Refining a minibinder against a Paenibacillus nucleotidyl transferase domain protein

The starting design is a helical minibinder of 78 residues. Its first two helices and the loop between them lie against a largely helical patch of the target, a polymerase nucleotidyl transferase domain-containing protein from Paenibacillus. All structures and effects on binding described here are computed, and none has been measured.

The target sequence, which may be one domain of the full protein, is: MMKSVLSDILLTPDKLLLHRELLEEIGKFITQEILNHPLLQEDRQRVSIILDGSTALGVVDGQSDVDIIIICEDESYNSINHRFEEAGLIPEHSSFFMDLRLPSGKTGHYTLHKISDIKEALMSGDMEWLWNASVSYIYYDQLDLKSIFHSYVPLQPEVLMKFRKNSYIQLRSYARSLDNPVVRGDAFPILFLAVSLYKEALRCAITIEGYPYPYDKWLVPVAQQTVVGRKILECAGDFWSYLREDESFAPMYQEDNNFVKMEKQFRKILLEEFRLRGIDEPWLIEWWKFLEE

The starting binder sequence is: SEEAEREVRRLVRSIENFLADDDEAFDQLLGRRIRTAEELLEAFETAERVLPEEAKGPRFAEAYRQAREAYERLKARE

The two are predicted to dock like this:
Amino acid sequence: MMKSVLSDILLTPDKLLLHRELLEEIGKFITQEILNHPLLQEDRQRVSIILDGSTALGVVDGQSDVDIIIICEDESYNSINHRFEEAGLIPEHSSFFMDLRLPSGKTGHYTLHKISDIKEALMSGDMEWLWNASVSYIYYDQLDLKSIFHSYVPLQPEVLMKFRKNSYIQLRSYARSLDNPVVRGDAFPILFLAVSLYKEALRCAITIEGYPYPYDKWLVPVAQQTVVGRKILECAGDFWSYLREDESFAPMYQEDNNFVKMEKQFRKILLEEFRLRGIDEPWLIEWWKFLEE
Amino acid sequence: SEEAEREVRRLVRSIENFLADDDEAFDQLLGRRIRTAEELLEAFETAERVLPEEAKGPRFAEAYRQAREAYERLKARE
């Protein structure tokens, strides 16, 4: 019930066992070190504690940090921060950021946020918090955070369509911008635009399947767990080879450039997936008109 | 004038962006694509009548030709 639908498709049996052991260790840390912390005990009934969505999904490896997020009532935020400042545990006038180390040797941190800031982020359509609302593990919940997240995820159709639109039109904009650098052989703009359009294709692929997209460093692992994302990744199978070839950055006609060809294949895949889902929107054709929104 | 030259550049860019797609990719959106092509052609026809000849060089003439061809090609598929 607390796990997202996306987490059910991301874990192999071997990863699932390791993931369960990590979650158990995190749970013990939260109980023994966070909830029982002398400077936090007074506020136990006014906080909720979640595990960051990427960690909760198990897409992280053994080198990735554990990110625990404490969410408190607004009235508690300043007093908690002040107590930690006075104890010398955080610098004066700084954000709450505490290092942690688990008995297994795994490292990470825990942070503190006001519930009002989280609600504002969700209401404004902030992808980072929509991602966390979708995939985070709620370990401790006195603020009824479960109900709050459920009000925003699964994403409403109009919110989802907006993200699909934004990713698609940005893909097209980056692709259009690539034309002149390719003709000139301008290596840095070619590199930047090629990576940027690939990023937007992955974001679009994930949102086509109804999910919010993760932070950039997790785009490939999450896309690998989706049907549309795998099509994009397969199409981009030679991307790293293209990056190593001097010819990819030499002056040439646009139609001969491998990154231009790759984007045209991304476009074809995404348009077909929109078609299969009955999506008939003007920004599929008039994409340039929507860049100013 | 500078305003006329800016308008010509905007129109040329619009038809180039439109033609970046293959017509067959949009079979289920053919009606929308025809309407977009018609709007672009109408904008070129207006600019041809209204803007000074100095602003309408060879690139404008080619872009106008492309807009007409695109509309006629798409309309024939209707």
């Amino acid at each position: 019930m607390m796990k997202s639908v996306l987490s059910d498709i991301l874990l192999t049996p071997d990863k699932l066992l390791l993931h369960r052991e990590l979650l158990e260790e995190i749970g013990k840390f939260i109980t023994q070190e966070i909830l029982n912390h002398p400077l936090l005990q007074e506020d136990r009934q006014r906080v909720s504690i979640i595990l960051d969505g990427s960690t909760a999904l198990g897409v992280v490896d053994g080198q990735s940090d554990v990110d625990i997020i404490i969410i408190c009532e607004d009235e508690s935020y300043n007093s908690i921060n002040h107590r930690f400042e006075e104890a010398g545990l955080i610098p004066e006038h700084s954000s709450f950021f505490m290092d942690l180390r688990l008995p297994s040797g795994k490292t990470g941190h825990y942070t503190l946020h006001k519930i009002s800031d989280i609600k504002e982020a969700l209401m404004s359509g902030d992808m980072e918090w929509l991602w966390n609302a979708s995939v985070s593990y709620i370990y401790y919940d006195q603020l009824d955070l479960k109900s709050i997240f459920h009000s925003y995820v699964p994403l409403q159709p109009e919110v989802l369509m907006k993200f699909r639109k934004n990713s698609y039109i940005q893909l097209r904009s980056y692709a259009r911008s690539l034309d002149n650098p390719v003709v000139r052989g301008d290596a840095f703009p070619i590199l930047f635009l090629a990576v940027s359009l690939y990023k937007e294709a992955l974001r679009c692929a994930i949102t086509i399947e109804g999910y919010p997209y993760p932070y950039d460093k997790w785009l490939v692992p999450v896309a690998q767990q989706t049907v549309v994302g795998r099509k994009i990744l397969e199409c981009a199978g030679d991307f790293w080879s293209y990056l190593r070839e001097d010819e990819s950055f030499a002056p040439m006609y646009q139609e001969d450039n491998n990154f231009v060809k790759m984007e045209k294949q991304f476009r074809k895949i995404l348009l077909e997936e929109f078609r299969l889902r009955g999506i008939d929107e003007p920004w599929l054709i008039e994409w340039w008109k929507f860049l100013e929104e | 004038s500078e305003e006329a030259e800016r308008e010509v550049r905007r129109l040329v860019r619009s038809i180039e962006n439109f033609l970046a797609d293959d017509d067959e990719a949009f079979d289920q959106l053919l009606g929308r694509r025809i309407r977009t092509a018609e709007e672009l052609l109408e904008a070129f026809e207006t600019a041809e009548r209204v803007l000074p000849e100095e602003a309408k060089g060879p690139r404008f003439a080619e872009a106008y030709r492309q807009a007409r061809e695109a509309y006629e090609r798409l309309k024939a598929r209707e």

In the binder's first helix, Glu16 forms a salt bridge with target Arg176, and Asn17 hydrogen bonds to the same arginine while resting against target Trp287 and Trp288. Binder Phe18 also meets Trp288. In the loop, binder Asp21 pairs with target Arg172 and Arg267, while binder Phe26 and Leu29 cover a hydrophobic surface formed by target Leu271, Leu284 and Ile285. From the second helix, binder Arg32 and Glu39 form salt bridges with target Asp280 and Lys289, respectively. This design is the first baseline, meaning the best design so far, from which each candidate is made and against which it is judged.

The first candidate, Ala25Gly, leaves predicted binding about the same. The alanine, in the binder's loop, only grazes target Leu271, and glycine makes no lasting contact. Some neighbouring contacts shift, but the methyl group appears to contribute little. The baseline keeps Ala25.

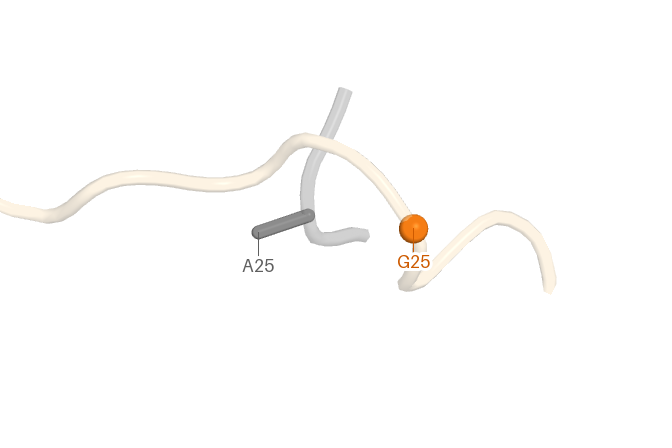
Ala25Gly is shown with the old residue in gray and the new in orange; target residues, blue in these close-ups, are too distant to appear here. Here and below, any dashes link polar atoms that lie close in one sampled model; some don't hold up in repeat predictions, and the text doesn't count them.

Phe26Ile is level with the baseline by the score. Phenylalanine at this loop position reaches target Leu271 and Ile285, whereas the shorter isoleucine reaches only Leu271. Gains elsewhere, including a salt bridge from binder Asp22 to target Lys264, may offset this and other losses. The mutation is not adopted.

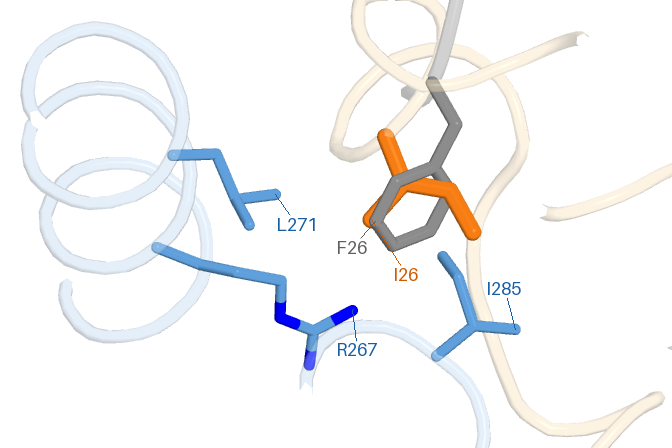
Phe26Ile is shown with target Arg267, Leu271 and Ile285.

Asp21Val is a far poorer predicted binder. The loop aspartate forms salt bridges with target Arg172 and Arg267, and with valine in its place the binder cannot be positioned reliably. A likely reason is that these arginines need a negative partner, and valine offers neither charge nor side-chain hydrogen bonds. Asp21 stays.

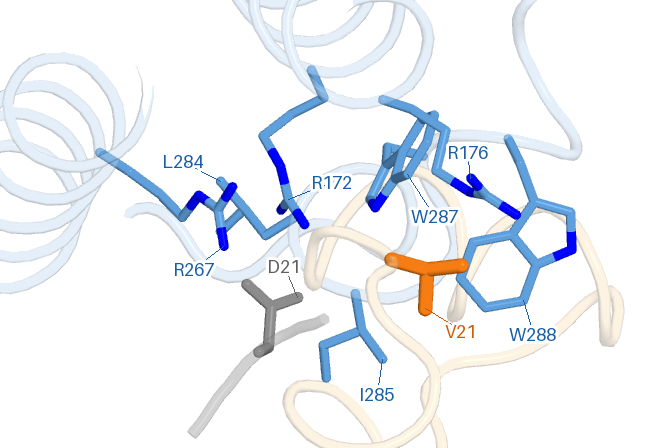
Asp21Val is overlaid on the baseline pose, with target residues including Arg172, Arg176 and Arg267.

Arg32Leu, in the second helix, underperforms in silico. The arginine pairs with target Asp280 and lies against Pro282 and Ile285. Leucine retains hydrophobic contact, now with target Leu284 and Ile285, but cannot form the salt bridge. Nonpolar contact alone seems an incomplete substitute, and the arginine is kept.

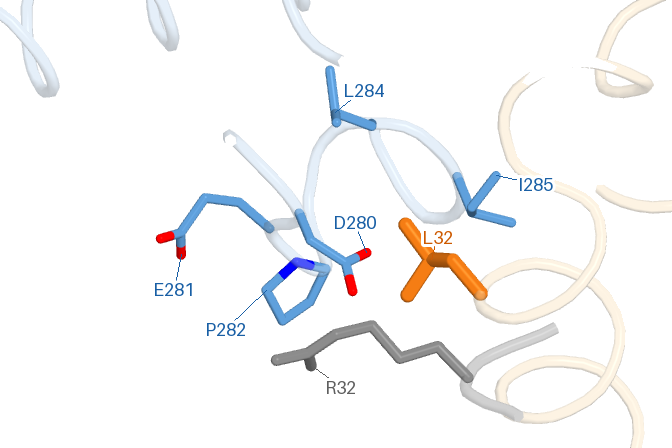
Arg32Leu is shown with target Asp280, Glu281, Pro282, Leu284 and Ile285.

Phe26Met is predicted to strengthen binding. Methionine keeps the contact with target Leu271 and exchanges Ile285 for Arg172. Elsewhere, binder Ser14 gains a hydrogen bond to target Trp288, while the salt bridge from binder Glu16 to target Arg176 is lost. A flexible, unbranched side chain may let the loop settle in a way that neither the rigid ring nor the branched isoleucine allows. The Met26 design becomes the baseline.

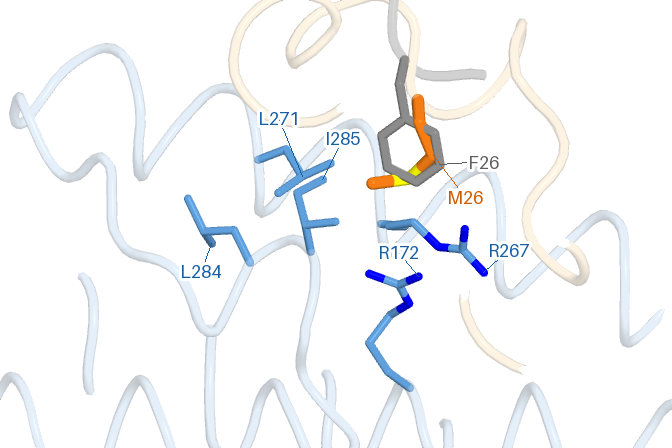
Phe26Met is shown with target Arg172, Arg267, Leu271, Leu284 and Ile285.

Against this baseline, Arg33Gln is inferior by the score. The arginine, in the binder's second helix, rests against target Ile285, which glutamine scarcely reaches. Arginine has a long hydrocarbon stem beneath its charged tip, and the loss of that reach may explain the result. Arg33 is retained.

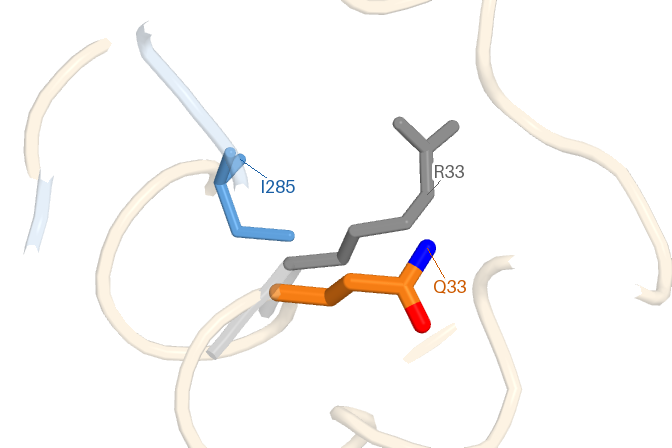
Arg33Gln is shown beside target Ile285.

Glu16Asp makes no appreciable difference to predicted binding. In the current baseline this first-helix glutamate only brushes target Arg176, and aspartate does the same. With the charge preserved and the contact already marginal, there is apparently little to lose by shortening the side chain. The baseline is unchanged.

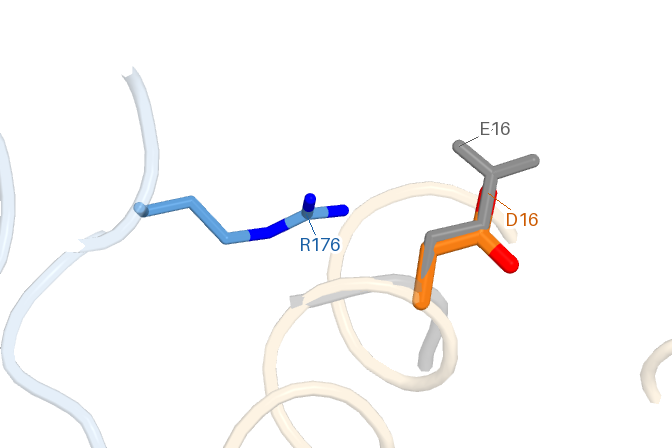
Glu16Asp is shown beside target Arg176.

The next candidate combines Gln28Phe with Leu51His and underperforms severely in silico. Both are loop positions: in the baseline, binder Gln28 lies against target Leu271, while binder Leu51 has no persistent contact with the target. The candidate yields no trustworthy model of the complex. The ring may fit poorly at the interface, or histidine may disturb the binder's own fold, but the effects cannot be separated. Neither mutation is kept.

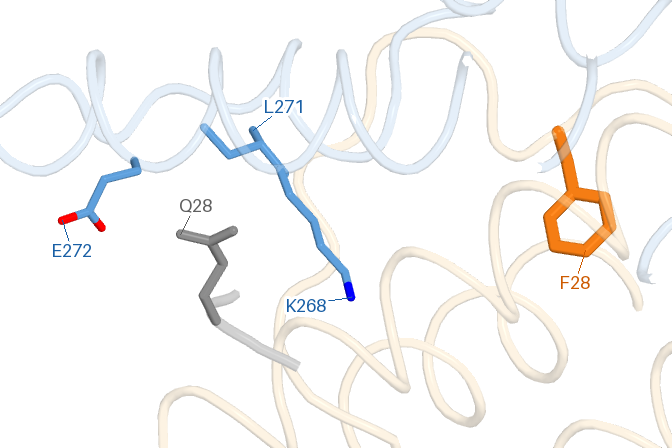
Gln28Phe is overlaid on the baseline pose, with target Lys268, Leu271 and Glu272.

Arg35Tyr is predicted to weaken binding greatly. In the baseline, this second-helix arginine joins binder Arg32 in pairing with target Asp280. With tyrosine, the binder's placement becomes uncertain. Replacing a flexible positive side chain with a neutral ring plausibly spoils the match to this acidic part of the target, and Arg35 remains.

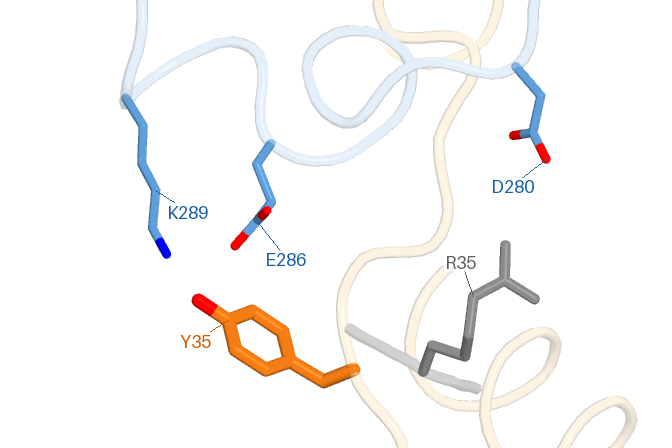
Arg35Tyr is overlaid on the baseline pose, with target Asp280, Glu286 and Lys289.

Together, Ser14Asp and Arg32Phe give a much poorer predicted binder. In the first helix, Asp14 preserves serine's hydrogen bond and contact with target Trp288 and adds a salt bridge to target Lys289. Binder Phe32 still touches target Asp280 and Ile285, but loses arginine's salt bridge to Asp280, its hydrogen bond to that residue's backbone, and its contacts with target Glu281 and Pro282. The earlier Arg32Leu result makes position 32 a reasonable suspect, although neither of these mutations is tested alone. Both are discarded.

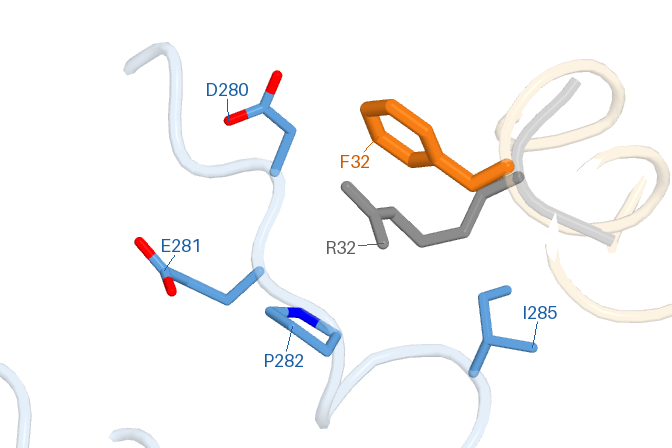
Arg32Phe is shown with target Asp280, Glu281, Pro282 and Ile285.

Arg33Ile is far inferior by the score. It replaces the arginine that lies against target Ile285, and no dependable bound arrangement emerges. Isoleucine might seem a natural partner for another isoleucine, yet both it and the polar glutamine fall short here. This suggests that the position depends on arginine's length or charge, which the baseline retains.

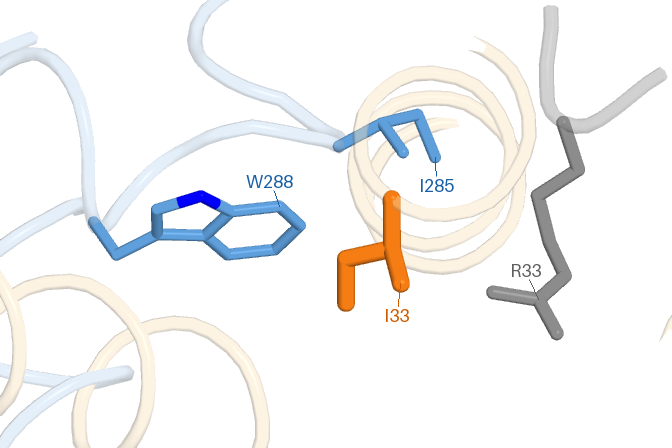
Arg33Ile is overlaid on the baseline pose, with target Ile285 and Trp288.

With Phe18Gln, binding is predicted to weaken sharply. The baseline's phenylalanine projects from the first helix onto target Ile285 and Trp288, whereas the glutamine candidate cannot be placed with confidence. An aromatic ring suits these nonpolar neighbours, and a smaller, polar amide probably cannot cover them as well. Phe18 stays.

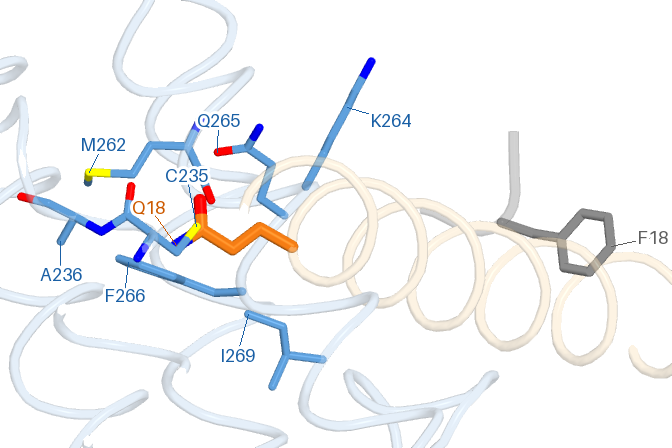
Phe18Gln is overlaid on the baseline pose, with target residues including Met262, Lys264, Gln265 and Phe266.

Gln28Ile underperforms the baseline by a wide margin in silico. The loop glutamine contacts target Leu271, and the isoleucine candidate has no reliable position on the target. That contact does not explain so large a loss, since isoleucine should suit a leucine neighbour. The loop may tolerate hydrophobic side chains poorly at this position, which would also fit the earlier candidate containing Gln28Phe. Glutamine is kept.

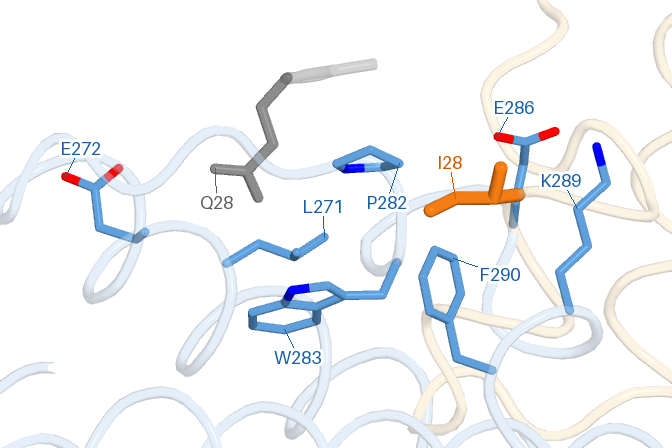
Gln28Ile is overlaid on the baseline pose, with target residues including Leu271 and Glu272.

A candidate carrying Ala20Asp and Ala25Gly outperforms the baseline in silico. At the end of the first helix, binder Ala20 simply rests against target Arg176. Aspartate keeps that contact, forms salt bridges with target Arg172 and Arg267, and makes backbone hydrogen bonds with target Lys264 and Arg267. It also approaches the like-charged target Asp179, a cost that the surrounding positive charges may outweigh. Binder Glu16 regains its salt bridge with target Arg176, although binder Ser14 loses its hydrogen bond to target Trp288.

Binder position 25 makes no lasting contact before or after, and Ala25Gly alone was neutral in the starting design. Asp20 is therefore the likelier source of the gain, though it is not tested alone and glycine could help the loop accommodate it. Both mutations enter the baseline.

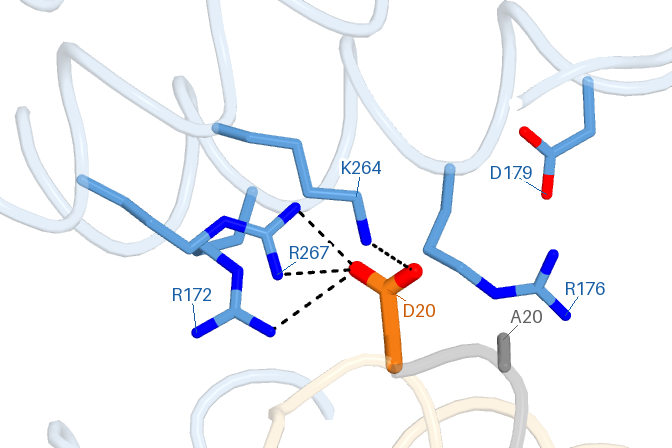
Ala20Asp is shown with target Arg172, Arg176, Asp179, Lys264 and Arg267.

Arg68Glu gives a better predicted binder. The position lies in the binder's third helix, where neither residue makes sustained contact with the target, so the contacts do not account for the gain. A more negative binder might suit the arginine-rich site at long range, or the mutation might favor the binder's own fold. Glu68 is carried forward.

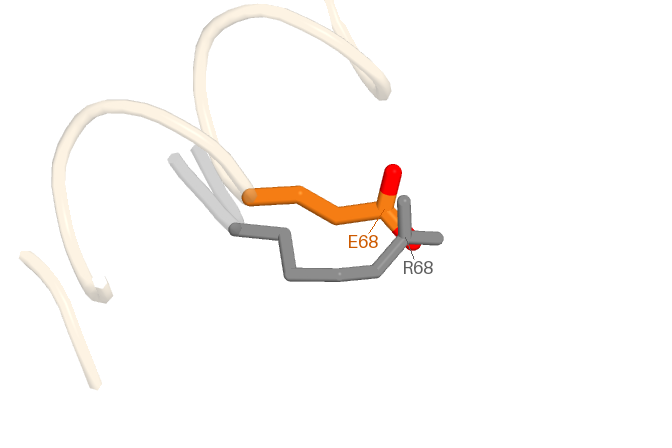
Arg68Glu is shown, with no target residue near enough to be drawn.

The best design thus carries Ala20Asp, Ala25Gly, Phe26Met and Arg68Glu. It is a far better predicted binder than the starting design, and its interface is modelled with confidence. Its sequence is: SEEAEREVRRLVRSIENFLDDDDEGMDQLLGRRIRTAEELLEAFETAERVLPEEAKGPRFAEAYRQAEEAYERLKARE

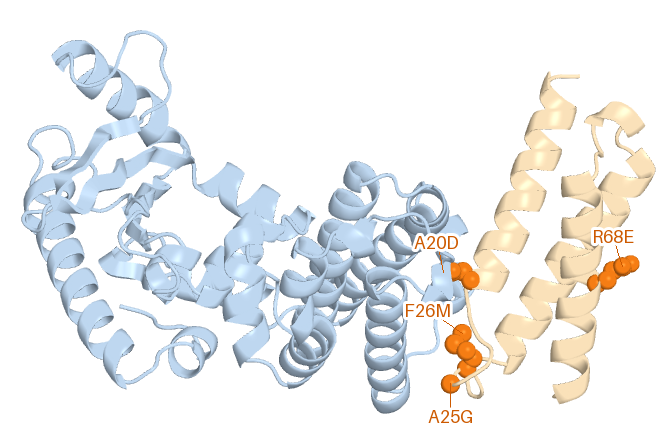
The final complex is shown with the target in pale blue, the binder in pale orange and the side chains that differ from the start as orange spheres.

For this target, the predictions favor a binder that matches a basic patch and an acidic patch while covering the nearby hydrophobic surface. Target Arg172 and Arg267 are best met by aspartates at binder positions 20 and 21, with binder Glu16 and Asn17 engaging target Arg176. Around target Asp280 and Ile285, arginine is favored at binder positions 32, 33 and 35, although the Arg35 salt bridge is not a steady feature of the final model. The nonpolar surface of target Leu284, Ile285 and Trp288 is served by an aromatic ring at binder position 18 and by Leu29, which was never varied.

In the binder's loop, the predictions favor glutamine at 28 and methionine at 26, even though the methionine has no persistent target contact in the final complex. Away from the interface, they prefer glutamate to arginine at 68. They weigh against removing the charge at 21, exchanging the ring at 18 for a polar side chain, placing a bulky hydrophobic residue at 28, or trading the arginines at 32, 33 and 35 for neutral side chains, even where a hydrophobic neighbour on the target seems to invite it.